The target is a cation transporter, or possibly one domain of it.

Target sequence: MPYSTIHDLPEPVRHVLPEHAQEIFKAAFNSAYSEYGSESTAMRVAWAAVKKKYMKNTEGHWVIHTQPKK

Starting antibody Fv, numbered sequentially along each chain: VH: EVQLVESGGDLVKPGGSLKLSCAASGFTFSDYNMSWVRQTPDKRLEWVATINAIRGPTYYPDTVKGRFTISRDNAKNTLYLQMSSLKSEDTAMYYCTRIGSLGKPSSFAMDYWGQGTSVTVSS VL: NIMMTQSPSSLAVSAGEKVTMNCKSSQSLLDDEGVFNFLAWYQQKPGQSPKLLIYWGYIRQSGVPDRFTGSGSGTDFTLTISSVQTEDLAVYYCHQYLNDDNRTFGGGTKLEIK

Predicted complex (target, then binder):
């Protein structure tokens, strides 16, 4: 398991994501890394999981979706 | 203490073959993605191969694809590079490297390097 | 392949001086979300293997003195040594690791101490 807690996440991620999104990132990254062994693949899967609930606003901050996503 | 010790470098003729080994210690070898990087006589660094820990995918630049094979034996904590169809431009110091994918910090970069083993391809 | 270009190829300075060296990539090294720069700096002292100094563009590896600073983003990156020490004599390489199948190094900047 690369990351035991959200405090173990890389600084760039911790800087831009709220705590709930960090938990999503951590869980998805750890799961994908255990399956694929690829850093870049795990990174992409983790961001995809975050984007199911969060979006980057025009100021570069990650906030919960303001529009329905189907 | 993380240690990577390469061996098997030699003088070989063009068209020849050579197998390099890297003995790993001080970390759980089977958990880490590993790479070979070479340094040519003009001091340029070139990535040569990567093998992932999980499921074992391998990656190569076009310059060595089809001629070099990276492999690992997790029971022996050993990384290998099988080189064939060697050319003079393969002359280099070959380094075993670990990709820092786990723990804190997870850099995804080559965080530990061995001392290298020298390969010379000459007539 | 992502081309990595370093400048200058060499420089010489006196101990205590500030040094800046540059690395340019032919493609952006940012991840899809613009959060990570997949750029590392390595130091290789004479007769030694390369050592990781900086990763993700700006984060110092454990044990690296705080006089080493990585900066920049996207395609343009800088390594700065705020007050050069005699033990900093080395060749410095930038390295991109954006994708699994494409990992390239710059040509190096040789730093000499007068």
């Amino acid at each position: 398991m690369p990351y035991s807690t959200i405090h173990d996440l890389p600084e760039p991620v911790r800087h831009v994501l709220p705590e709930h999104a960090q938990e999503i990132f951590k869980a998805a990254f750890n799961s994908a890394y255990s399956e694929y062994g690829s850093e870049s693949t795990a990174m992409r899967v983790a961001w995809a999981a975050v984007k199911k609930k969060y979006m980057k606003n025009t100021e570069g901050h990650w906030v919960i979706h303001t529009q329905p996503k189907k | 203490e993380v240690q990577l010790v390469e061996s098997g470098g030699d003088l070989v003729k063009p068209g020849g073959s050579l197998k390099l080994s890297c003995a790993a210690s001080g970390f759980t070898f089977s958990d880490y993605n590993m790479s070979w990087v070479r340094q040519t006589p003009d001091k340029r660094l070139e990535w040569v191969a990567t093998i992932n820990a999980i499921r074992g995918p391998t990656y190569y630049p076009d310059t060595v694809k089809g001629r070099f094979t990276i492999s690992r034996d997790n029971a022996k904590n050993t990384l290998y590079l099988q080189m064939s169809s060697l050319k003079s431009e393969d002359t280099a110091m070959y380094y075993c490297t670990r990709i820092g994918s786990l723990g804190k910090p997870s850099s995804f970069a080559m965080d530990y390097w061995g001392q290298g083993t020298s390969v010379t391809v000459s007539s | 392949n992502i081309m990595m270009t370093q400048s200058p190829s060499s420089l010489a300075v006196s101990a205590g001086e500030k040094v800046t060296m540059n690395c340019k990539s032919s493609q952006s090294l940012l991840d899809d979300e613009g959060v990570f720069n997949f750029l590392a700096w390595y130091q290789q002292k004479p007769g030694q293997s390369p050592k990781l100094l900086i990763y993700w563009g700006y984060i110092r590896q454990s044990g690296v003195p705080d006089r080493f600073t990585g900066s920049g983003s996207g395609t343009d990156f800088t390594l700065t040594i705020s007050s050069v020490q005699t033990e900093d004599l080395a060749v410095y390489y930038c390295h991109q690791y954006l994708n699994d199948d494409n990992r390239t190094f710059g040509g190096g900047t040789k730093l000499e101490i007068k």

All structures and binding effects here are computed predictions, not measurements.

## Mutant 1: light 31

Light Asp31 hydrogen-bonds to target Trp47. Does changing aspartate 31 to isoleucine tighten the predicted grip? Seemingly not; it stays similar, and the starting design remains the incumbent. Isoleucine rests against target Ser40, Met43 and Arg44, perhaps offsetting the lost bond.

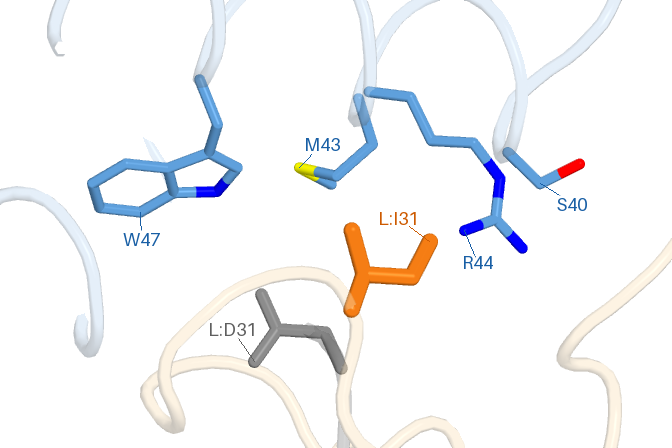
Light aspartate 31 to isoleucine, with the old side chain gray, the new one orange, and target Ser40, Met43, Arg44 and Trp47 blue. These views use one predicted model apiece and draw its polar contacts as dashes; the discussion ignores those that don't recur across predictions.

## Mutant 2: light 32 and 38

Light Asp32 has no steady contact, and light Phe38 grazes target Met43. Does changing aspartate 32 to glutamate and phenylalanine 38 to leucine gain or lose predicted affinity? It loses affinity, so both edits are dropped. Glutamate only brushes target Arg44, leucine finds no lasting partner, and light Ile59 leaves target Pro12. Either edit could be responsible.

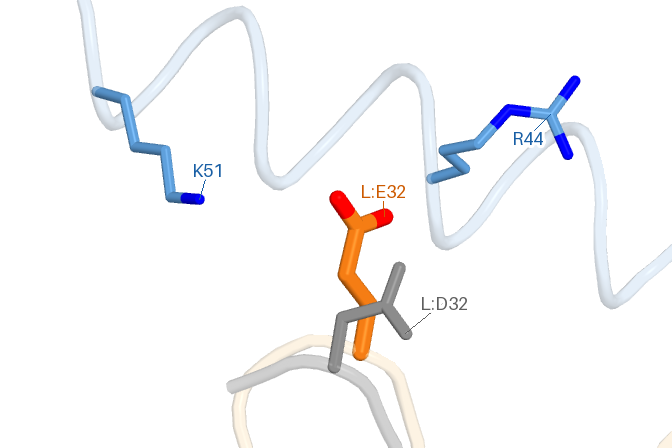
Light aspartate 32 to glutamate, with target Arg44 and Lys51.

## Mutant 3: light 36

Light Phe36 lies against target Pro10, Pro12, Val13 and Met43. Would predicted binding be better or worse after changing phenylalanine 36 to tryptophan? Far worse, and the incumbent stays. The mutant cannot be placed reliably on the target; the larger ring may not fit this nonpolar patch.

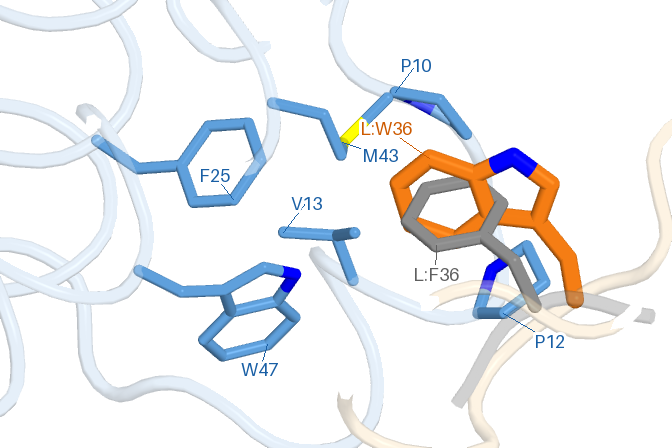
Light phenylalanine 36 to tryptophan, with target Pro10, Pro12, Val13 and Met43.

## Mutant 4: light 56

Light Trp56 covers target Pro10 and Pro12. Is changing tryptophan 56 to methionine harmful or helpful? Harmful, by prediction, so tryptophan stays. Methionine reaches both prolines and light Tyr58 gains contacts, but heavy Ser106 loses its packing against target Tyr3. A flat aromatic face probably suits proline rings better than a flexible chain does.

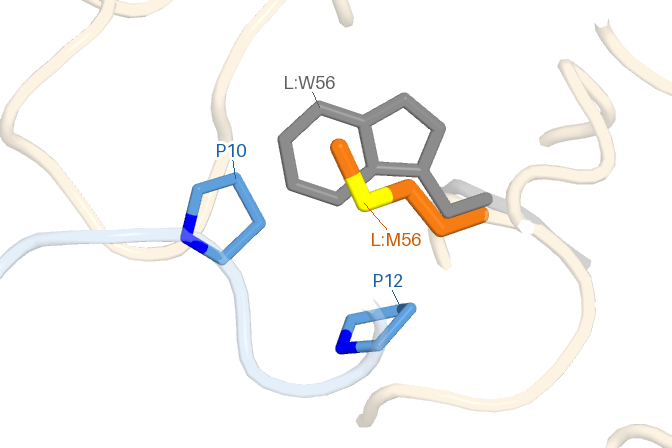
Light tryptophan 56 to methionine, with target Pro10 and Pro12.

## Mutant 5: light 58

Light Tyr58 skims target Glu11 and Pro12. Is changing tyrosine 58 to isoleucine a predicted improvement? No, it is a step backward and is discarded. Isoleucine makes no steady contact, while light Ile59 slips off target Pro12 and heavy Phe108 off target Met43. The tyrosine may help position other binder residues.

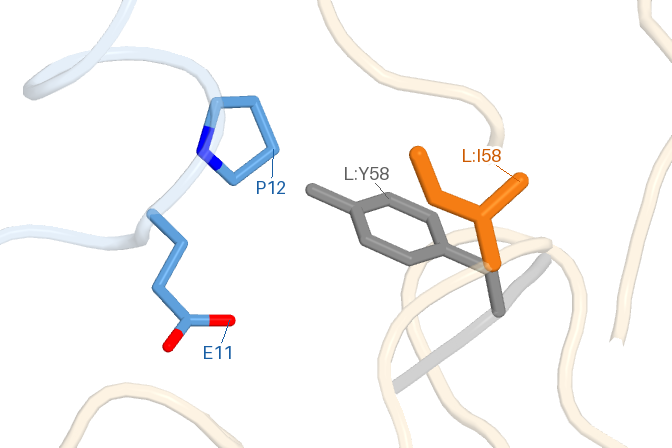
Light tyrosine 58 to isoleucine, with target Glu11 and Pro12.

## Mutant 6: light 31

Light Asp31 still hydrogen-bonds to target Trp47. Does changing aspartate 31 to asparagine give a tighter predicted hold? Seemingly yes, and this mutant becomes the incumbent. Asparagine only brushes target Trp47, but light Phe36 now packs against that ring. Isoleucine also removed the charge without any gain, so a small, neutral polar group may be what lets the loop settle.

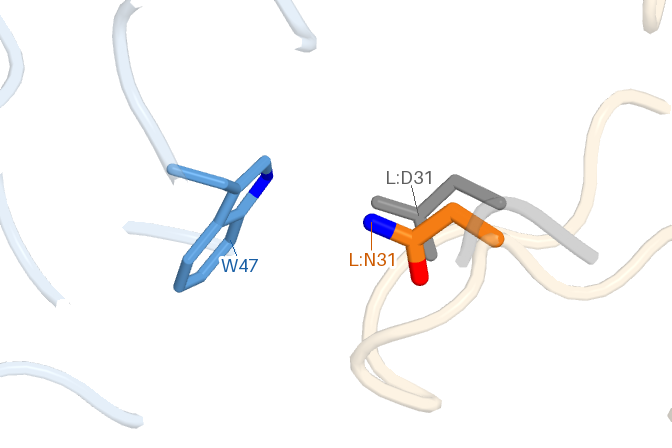
Light aspartate 31 to asparagine, with target Trp47.

## Mutant 7: light 36

Light Phe36 now touches target Pro10, Pro12, Val13, Met43 and Trp47. Does changing phenylalanine 36 to aspartate raise or lower predicted affinity? It lowers it sharply, so phenylalanine stays. No dependable bound arrangement emerges, probably because burying a charge among nonpolar side chains is costly.

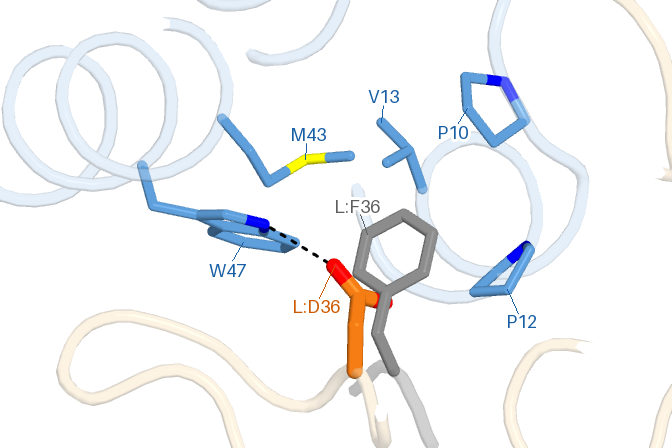
Light phenylalanine 36 to aspartate, with target Pro10, Pro12, Val13, Met43 and Trp47.

## Mutant 8: heavy 52

Heavy Asn52 hydrogen-bonds to the backbone of target Gly37. Would predicted binding be better or worse after changing asparagine 52 to histidine? Better, and the edit is carried forward. Histidine keeps the bond and lies against target Gly37 and Ser38. Its ring probably helps by covering more of this loop, where glycine allows a close approach.

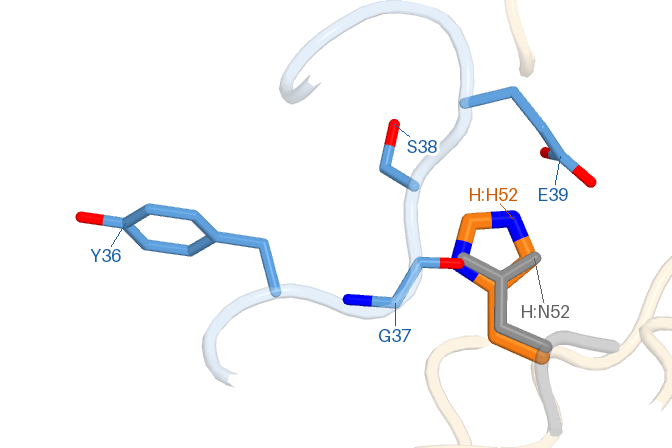
Heavy asparagine 52 to histidine, with target Gly37 and Ser38.

## Mutant 9: heavy 33 and 105

Heavy Asn33 hydrogen-bonds to target Tyr33, Glu39 and the Gly37 backbone; heavy Pro105 has no steady partner. Is changing asparagine 33 to threonine and proline 105 to tyrosine harmful or helpful? Helpful, by prediction, and both edits join the incumbent. Threonine bonds to and packs against target Glu39, while tyrosine grazes target Asp8. Heavy Ala53 replaces heavy His52 in bonding to target Gly37, and the heavy Asp31 backbone bonds to target Tyr33. This rearrangement may fit more snugly, though neither edit can be credited alone.

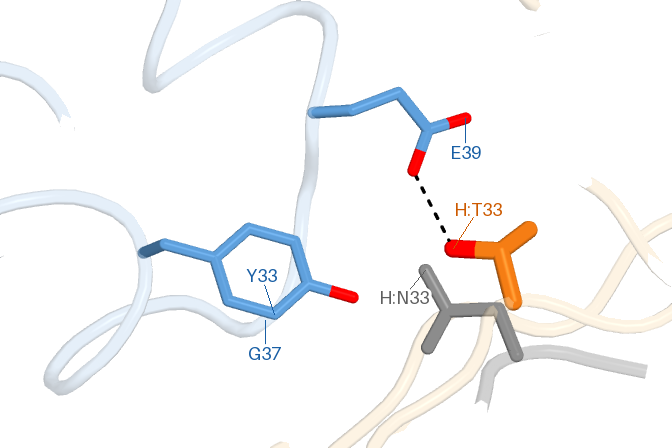
Heavy asparagine 33 to threonine, with target Tyr33, Gly37 and Glu39.

## Mutant 10: heavy 106

Heavy Ser106 rests on target Tyr3 and hydrogen-bonds to it. Does changing serine 106 to asparagine improve on the incumbent? No, predicted binding weakens, so serine stays. Asparagine instead bonds to the backbone of target Asp8 and Leu9 and touches target Pro10. These contacts apparently cannot replace serine's compact fit against the tyrosine.

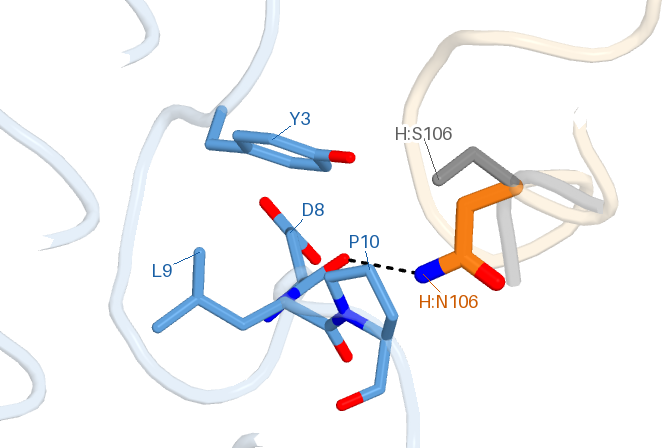
Heavy serine 106 to asparagine, with target Tyr3, Asp8, Leu9 and Pro10.

## Mutant 11: heavy 108

Heavy Phe108 nestles against target Phe29, Glu39 and Met43. Does changing phenylalanine 108 to lysine strengthen the predicted grip? Seemingly not; it loosens greatly, and the edit is dropped. Lysine touches target Glu39 and bonds to target Ser40, but abandons Phe29 and Met43, while heavy Thr33 loses target Glu39. Despite the nearby acid, this site appears to need nonpolar bulk.

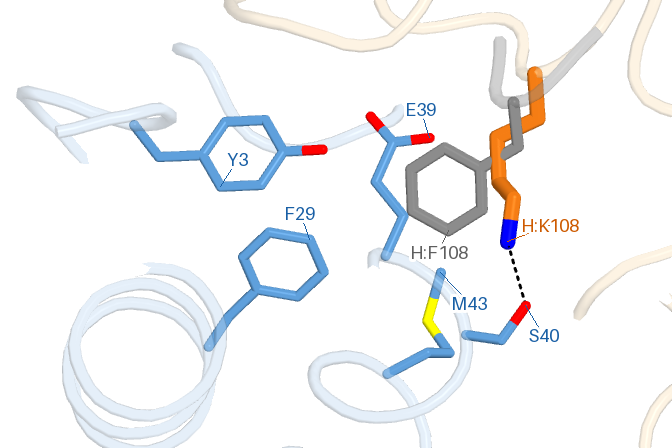
Heavy phenylalanine 108 to lysine, with target Phe29, Glu39, Ser40 and Met43.

## Mutant 12: heavy 99

Heavy Ile99 just reaches target Glu39. Does changing isoleucine 99 to histidine gain or lose affinity? Neither; predicted affinity is roughly conserved, and the incumbent stands. Histidine's contact is equally faint, suggesting a peripheral position, although heavy Ser101 stops packing against target Glu39.

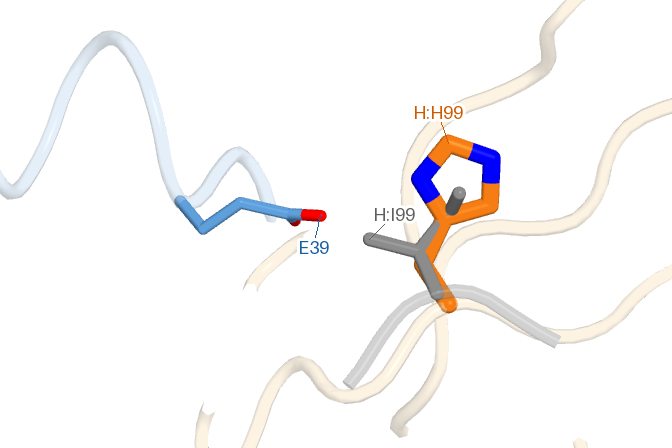
Heavy isoleucine 99 to histidine, with target Glu39.

## Mutant 13: heavy 101 and light 33

Heavy Ser101 touches target Tyr33 and hydrogen-bonds to target Glu39. Light Glu33 lies against target Trp47, Lys51 and Trp62, forming a salt bridge with Lys51 and, through its backbone, a bond to target Lys56. Would changing serine 101 to glycine and glutamate 33 to tyrosine make predicted binding better or worse? Much worse, and neither is kept. Glycine loses serine's contacts; tyrosine retains the packing but forfeits the salt bridge and backbone bond. Either loss could explain the drop.

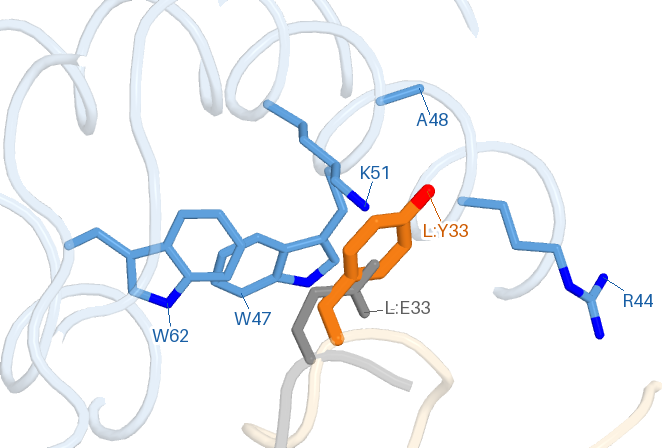
Light glutamate 33 to tyrosine, with target Trp47, Lys51 and Trp62.

## Mutant 14: light 35 and 59

Light Val35 contacts target Pro12, Val16 and Trp47, and light Ile59 also meets Pro12. Is changing valine 35 to leucine and isoleucine 59 to leucine harmful or helpful? Harmful, the prediction says, so both are dropped. Light Leu35 keeps target Val16 and Trp47, light Leu59 moves to target Glu11, and neither holds Pro12. Shape seems to matter alongside hydrophobicity, though the edits' effects cannot be separated.

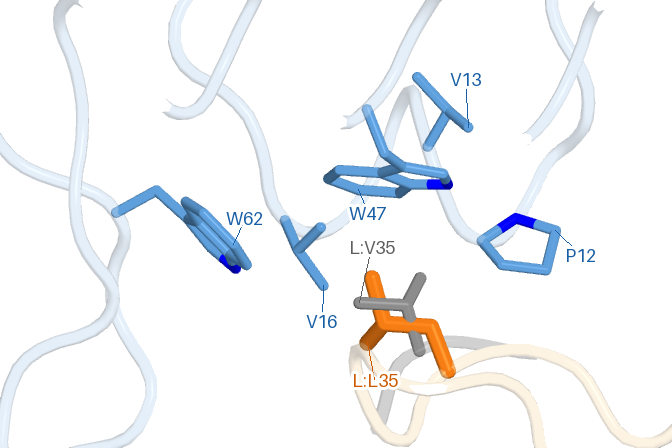
Light valine 35 to leucine, with target Pro12, Val16 and Trp47.

## Mutant 15: light 34

Light Gly34 makes glancing contact with target Lys56. Is changing glycine 34 to leucine a predicted improvement? No, it is a large step backward, and glycine stays. Leucine gains packing against target Trp47, so the contacts do not explain the loss. The loop may need a backbone bend that glycine adopts more easily.

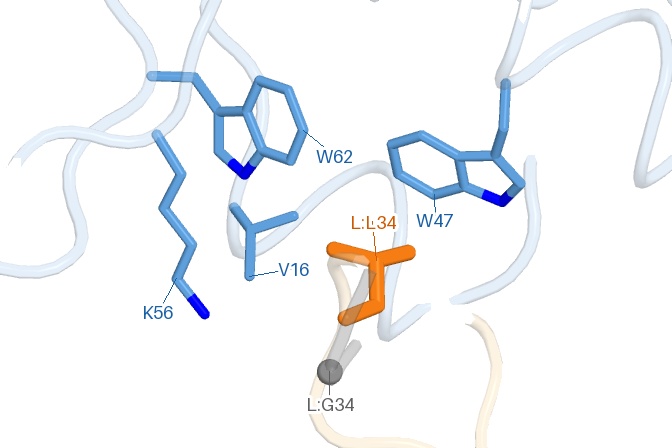
Light glycine 34 to leucine, with target Trp47 and Lys56.

## Mutant 16: heavy 33 and light 36

Heavy Thr33 bonds to target Glu39, and light Phe36 spans target Pro10, Pro12, Val13, Met43 and Trp47. Does changing threonine 33 to aspartate and phenylalanine 36 to leucine tighten the predicted hold? Seemingly not; it stays similar, and the incumbent remains. Aspartate bonds to target Tyr33 but sits near the like charge of Glu39. Leucine keeps target Pro12, Val13 and Met43. Heavy His52 gains bonds to target Tyr33 and Gly37, perhaps compensating, so the pair is tolerated without showing that each edit is neutral.

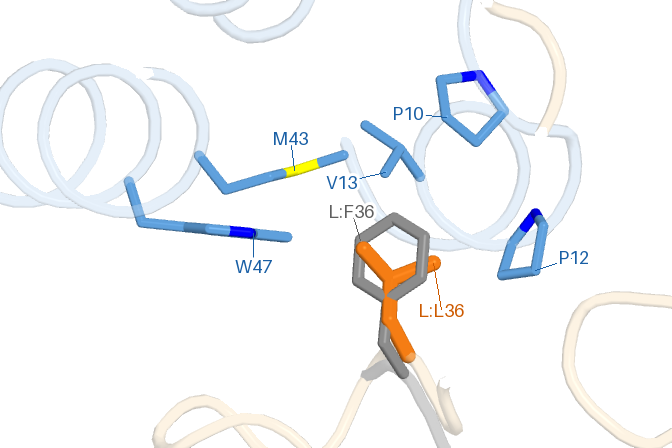
Light phenylalanine 36 to leucine, with target Pro10, Pro12, Val13, Met43 and Trp47.

## What this target wants

The best design carries light Asn31 and heavy Thr33, His52 and Tyr105. It is predicted to bind far better than the start, through a confidently modelled interface.

Final sequence: VH: EVQLVESGGDLVKPGGSLKLSCAASGFTFSDYTMSWVRQTPDKRLEWVATIHAIRGPTYYPDTVKGRFTISRDNAKNTLYLQMSSLKSEDTAMYYCTRIGSLGKYSSFAMDYWGQGTSVTVSS VL: NIMMTQSPSSLAVSAGEKVTMNCKSSQSLLNDEGVFNFLAWYQQKPGQSPKLLIYWGYIRQSGVPDRFTGSGSGTDFTLTISSVQTEDLAVYYCHQYLNDDNRTFGGGTKLEIK

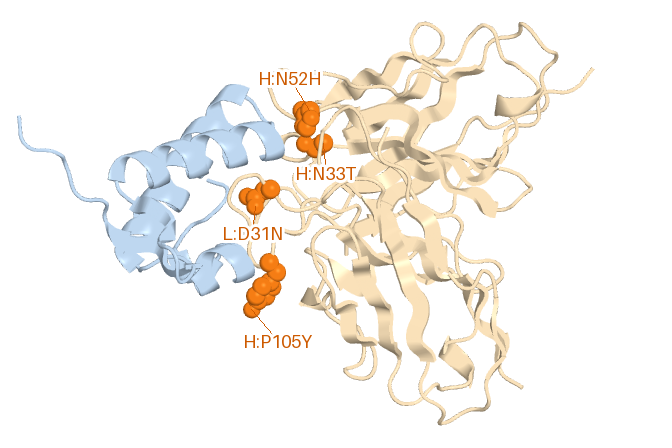
The final complex, with the target pale blue, the binder pale orange and side chains that differ from the start as orange spheres.

The predictions favor well-fitted nonpolar cover around target Pro12, Met43 and Trp47, supplied by light Val35, Phe36, Trp56 and Ile59, with heavy Phe108 reaching target Phe29. Leucine at light 36 is tolerated in the one combination tried.

They also favor compact hydroxyl side chains, heavy Thr33 and Ser101 at target Glu39 and heavy Ser106 at target Tyr3, along with histidine at heavy 52 and asparagine at light 31. Light Glu33 supplies an acid for target Lys51. The evidence for heavy 33, heavy 101 and light 33, 35 and 59 comes only from paired edits.

The predictions argue against charge at light 36 or heavy 108, extra bulk at light 34 or 36, and giving up the aromatic rings at light 56 and 58.